The target is a tetratricopeptide repeat protein from Staphylococcus aureus.

Target sequence: NIYNKLIRDDMTSGNYDNAQNIVKQTINKNYADDQTYYLSGMIMATINSKSEGMTEWERGLRMFPKSGLLNFELAIANRSLNDDEKALKYVRKALNTDPKNTDYINLEKELTKSNESKNK

Starting minibinder sequence: MLEKLYRLADEFKALDARFEKAPPEDKPALRREIIEKFRELSPEFYKIEFARESGDGDDEGSRNFDSNEFLYIRTLRNEFFFFREKYQREARR

Here is the predicted structure of the unmutated complex.
């Protein structure tokens, strides 16, 4: 997707306002895919707030519920909020889509170790 | 690539520590400097993350990241989101 490439180019150059404009164009033209919402959420987390970024990723999941990318980002985000139960739920959804992805496997392992340590 | 990222991250942490010890008249300038350093830092995270995740992630630097290092980098990025929001909230007071 050429629009996603342009968005990434702006983000790696720090041009977040222009990246956001391209996200809007991509959605308005119905070219958005799960990567588009992933990038949009990262932009919002960078320039607005982490909460707004997470809301955008969840919006993307309503459109693309099997996206390993969006599920993985939400897993990391929920881990950062100390909600390891939600983080495990999201990373296991990512594993359903891509069970051999080492990043997803390792995050699940990290969360399982953390959950055992917090066992009450 | 990681060398620049870690250098900028260390510079950000140094500015954060300096802010804590600064006299009140110096804090507004330091706050601006910290926010500007974050804007310099954030694209470096995305350069690494996008190189590994994309089909263009064939460059040897991105292929050398193991899964644990990649997860650490994304976790560190989230910590810097929190640091940036701290200074935004303080500026509103």

All structures and binding effects described here are computed predictions, not measurements.

The first step puts alanine in place of the binder's Ser42 and phenylalanine in place of Tyr46, leaving predicted binding about the same. Hydrogen bonds to target Tyr16 and Thr46 disappear, but the ring still lies against target Met11, Tyr16 and Met42, suggesting that the hydroxyls are dispensable. The starting design remains the current lead.

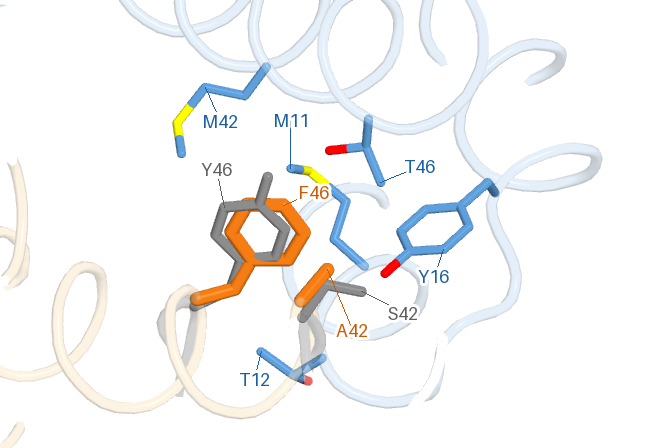
Phenylalanine in place of Tyr46 and alanine in place of Ser42, near target Tyr16 and Thr46, with old side chains gray, new ones orange and target residues blue. Only one of the repeated predictions is pictured each time, with dashes for its possible hydrogen bonds; the description keeps to bonds found in a majority of the models.

Methionine in place of Lys47, aspartate in place of Phe50, tyrosine in place of Arg77 and glutamate in place of Arg84 make a far poorer predicted binder, which is discarded. It cannot be placed reliably on the target, so its contacts are unknown. Plausible costs are putting a charge where Phe50 met target Met11, Leu39 and Met42, and removing Arg77's salt bridge to target Glu73.

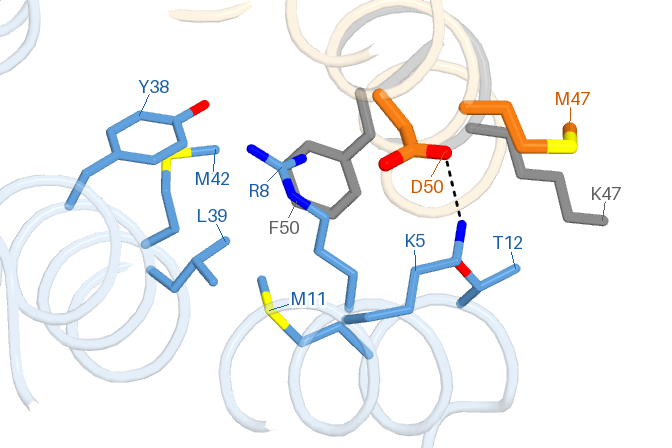
Aspartate in place of Phe50 and methionine in place of Lys47, near target Met11 and Thr12.

With arginine in place of Tyr46, methionine in place of Phe50 and tyrosine in place of both Phe70 and Arg77, the design is expected to be a weaker binder and is dropped. Position 46 keeps only target Met42, position 50 loses target Thr12 and Leu39, and position 77 disengages. Added packing on target Phe72 apparently cannot compensate.

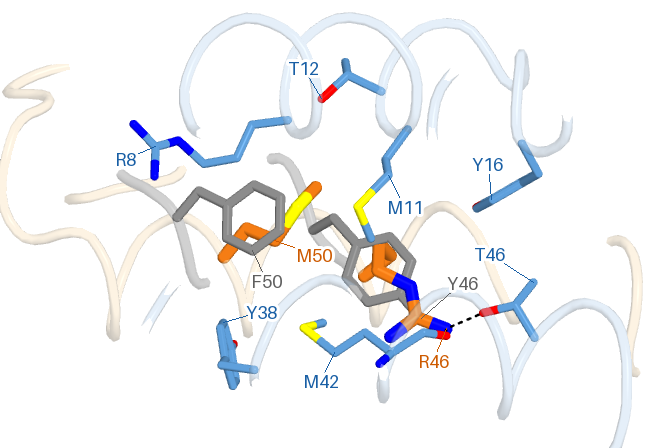
Methionine in place of Phe50 and arginine in place of Tyr46, near target Met11 and Met42.

Isoleucine in place of Leu71 and serine in place of Asn78 give a better predicted binder, which becomes the current lead. Position 71 trades target Ile76 and Glu110 for Asp103 and Asn106, keeping Leu107. Where Asn78 only grazed the surface, the smaller serine hydrogen-bonds to target Lys50 and Ser80. Either mutation could contribute.

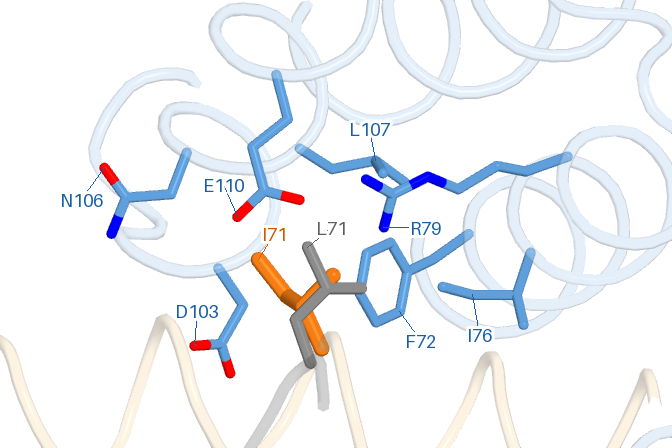
Isoleucine in place of Leu71, near target Asp103, Asn106 and Leu107.

Next come asparagine in place of Lys47, tyrosine in place of Phe50, serine in place of Glu85 and glutamate in place of Arg92, yielding a poorer predicted binder that is not kept. Tyr50 loses target Met11, Leu39 and Met42, while the other mutated positions change their contacts little. Its hydroxyl may be ill suited to that nonpolar patch.

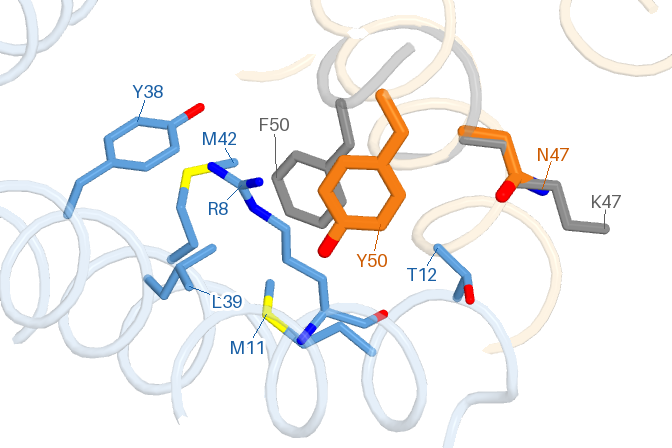
Tyrosine in place of Phe50 and asparagine in place of Lys47, near target Arg8 and Thr12.

A design with alanine in place of Pro43, phenylalanine in place of Tyr46 and lysine in place of both Asn68 and Arg74 is expected to be a stronger binder, and becomes the current lead. Target Tyr16 now hydrogen-bonds to the backbone of binder Arg39 and Ala43 instead of to Ser42, perhaps because removing proline lets the helix settle. Phe46 and Lys74 preserve their predecessors' packing, and Lys68 hardly reaches the target. No single mutation can be credited.

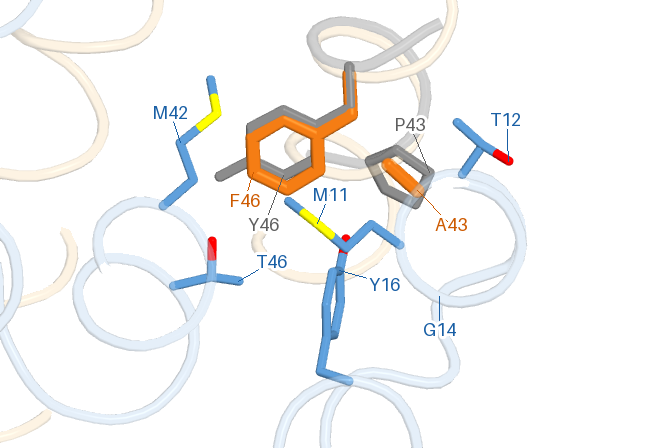
Phenylalanine in place of Tyr46 and alanine in place of Pro43, near target Thr12 and Tyr16.

Leucine in place of Phe46 and phenylalanine in place of Arg52 produce a poorer predicted binder, so the current lead stands. The smaller leucine no longer reaches target Tyr16, and position 52 gives up its salt bridge to target Asp103. This step cannot separate the losses.

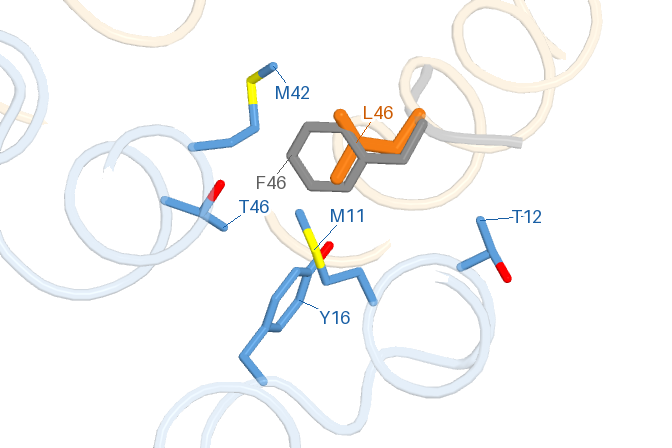
Leucine in place of Phe46, near target Met11, Tyr16 and Met42.

Given aspartate in place of Phe38, histidine in place of Arg52, glutamine in place of Lys74 and tyrosine in place of Phe82, the design is expected to be a much weaker binder and is set aside. Neutral Gln74 loses the salt bridge to target Glu73 and the hydrogen bond to target Tyr38. Asp38 leaves target Thr46, and His52 offers target Asp103 only a hydrogen bond. Lost charge pairing and lost packing may both matter.

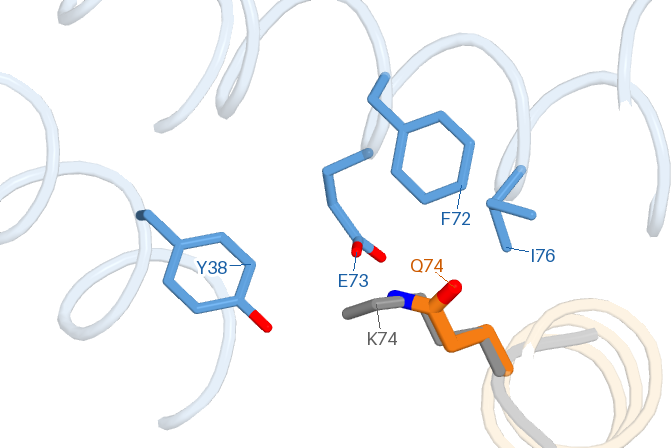
Glutamine in place of Lys74, near target Tyr38 and Glu73.

Glycine in place of Arg52 and asparagine in place of Glu79 leave predicted binding essentially unchanged, and neither is retained. Asn79 hydrogen-bonds to target Ser80. Binder Arg63 takes over the salt bridge to target Asp103, which may explain why Arg52 is not missed.

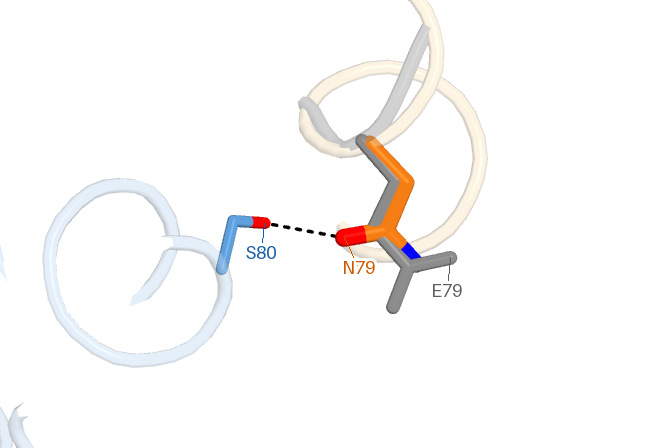
Asparagine in place of Glu79, beside target Ser80.

Asparagine in place of Lys68 and glutamate in place of Thr75 give a comparable predicted binder, and the current lead stays. Position 68 remains peripheral. Glu75 turns a hydrogen bond with target Arg79 into a salt bridge, but repulsion from nearby target Glu110 may cancel the benefit.

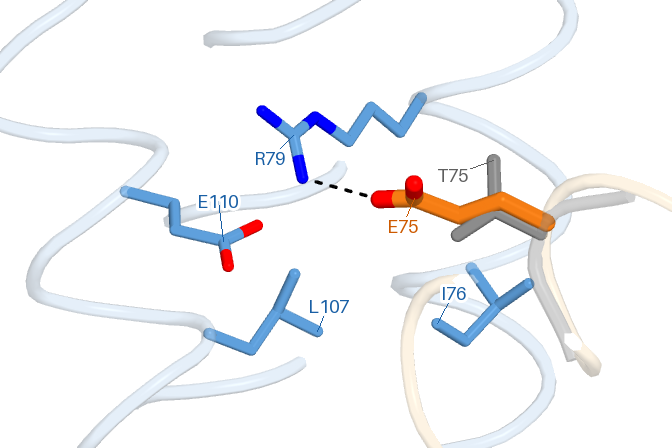
Glutamate in place of Thr75, near target Arg79 and Glu110.

With tyrosine in place of Arg52 and threonine in place of Gln88, predicted binding holds level, and neither is adopted. Tyr52 rests against and hydrogen-bonds to target Asp103, possibly standing in for the salt bridge. Thr88 loses a hydrogen bond to the backbone of target Asn48 without evident cost.

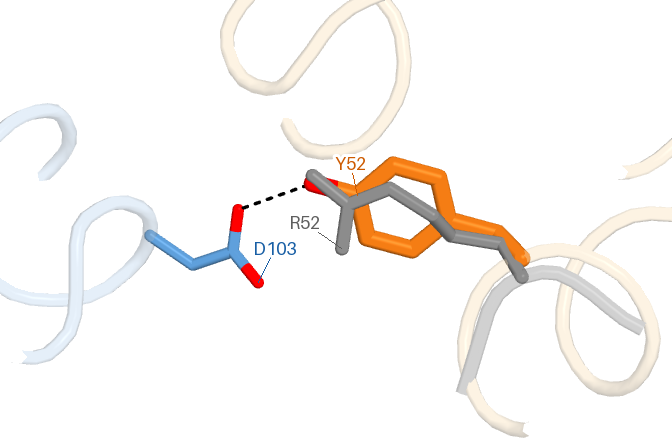
Tyrosine in place of Arg52, beside target Asp103.

Aspartate in place of both Phe82 and Glu90 makes a better predicted binder, now the current lead. Position 82 exchanges nonpolar contact with target Leu81 for a salt bridge to target Lys50. Since position 90 has no lasting contact before or after, this charge pair is the likelier explanation.

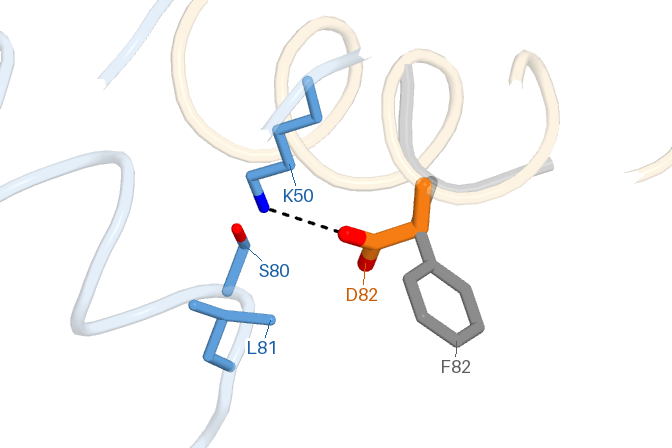
Aspartate in place of Phe82, near target Lys50 and Leu81.

The variant with asparagine in place of Ser67 and methionine in place of Ile71 is expected to be a far weaker binder and is rejected. Both positions lose target Asp103 and Asn106, which serine held by hydrogen bonds and isoleucine by packing. The longer side chains may fit poorly where the helices approach closely.

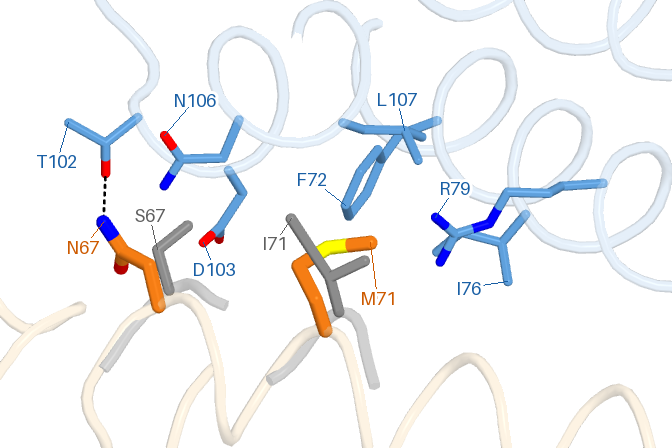
Methionine in place of Ile71 and asparagine in place of Ser67, near target Asp103 and Asn106.

Glutamine in place of Phe46 and glycine in place of Ser78 yield a much poorer predicted binder, also rejected. Gln46 hydrogen-bonds to target Tyr16 but loses the ring's packing there and on target Met42. Glycine forfeits the side-chain hydrogen bonds to target Lys50 and Ser80, and may loosen the helix.

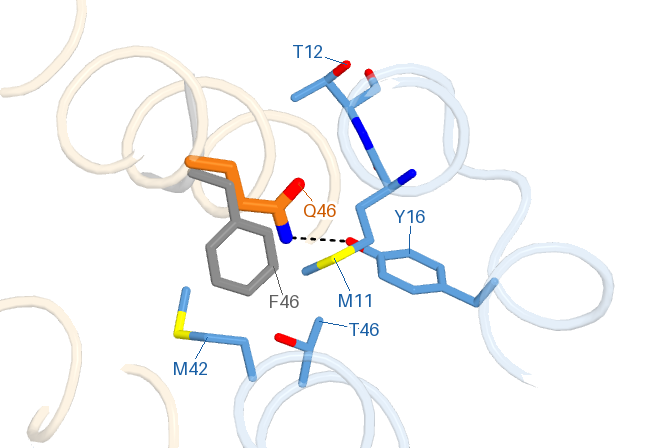
Glutamine in place of Phe46, near target Tyr16 and Met42.

Leucine in place of both Ile71 and Glu79 gives a similar predicted binder, leaving the current lead unchanged. Leu71 still covers target Asn106 and Leu107, and Leu79 still meets target Ser80. This tolerance for leucine hints that Ser78 mattered more than Ile71 when they arrived together.

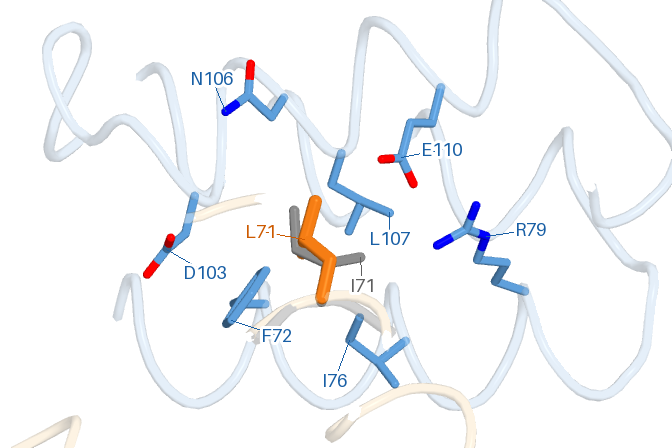
Leucine in place of Ile71, near target Phe72, Asn106 and Leu107.

With serine in place of Phe46, isoleucine in place of Phe50, valine in place of Arg52 and lysine in place of Ser78, the design is expected to be a weaker binder and is not kept. Lys78 reaches target Trp57 and pairs with target Glu73, but loses serine's hydrogen bonds. Val52 disengages, and positions 46 and 50 both lose target Met42. The new contacts seemingly cannot replace the aromatic packing.

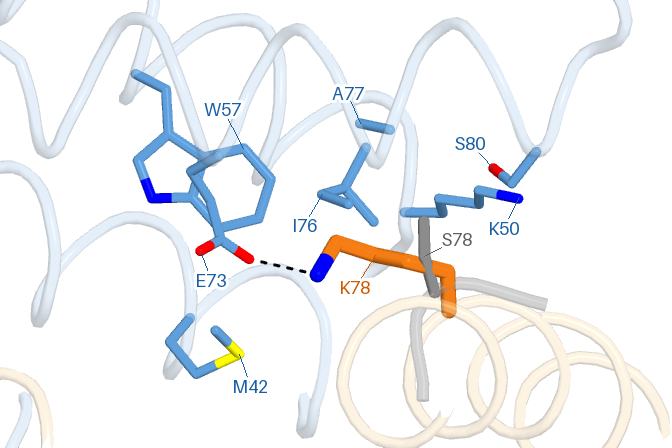
Lysine in place of Ser78, near target Trp57, Glu73 and Ser80.

The best design overall, a far better predicted binder than the start, carries Ala43, Phe46, Lys68, Ile71, Lys74, Ser78, Asp82 and Asp90.

Final sequence: MLEKLYRLADEFKALDARFEKAPPEDKPALRREIIEKFRELSAEFFKIEFARESGDGDDEGSRNFDSKEFIYIKTLRSEFFDFREKYQRDARR

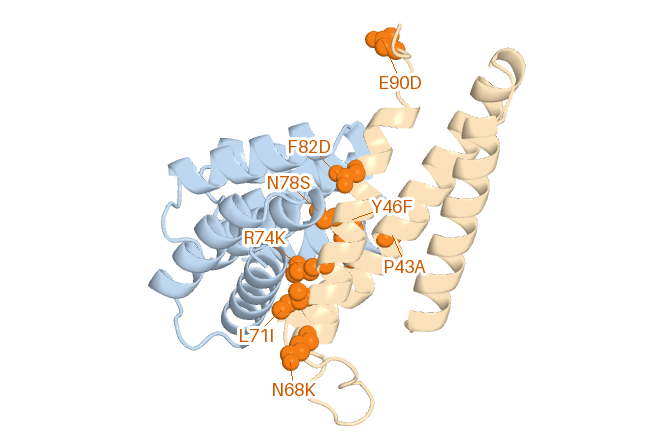
The final complex, with the target pale blue, the binder pale orange and side chains that differ from the start as orange spheres.

The predictions favor aromatic rings at binder positions 46 and 50, against the target's patch of Met11, Tyr16, Leu39 and Met42: phenylalanine or tyrosine at 46, and phenylalanine at 50. Along the binder's third helix, they favor serine at 67 for target Asp103 and Asn106, isoleucine or leucine at 71 for target Leu107, and positive charges at 74 and 77 for target Glu73. Serine at 78 and aspartate at 82 suit target Lys50, while binder positions 52, 68 and 79 appear tolerant. Although mutations were always combined, so that individual roles are inferred, the predictions argue against removing either ring, adding polarity at 50, lengthening 67 and 71 together, or neutralizing the charges facing target Glu73.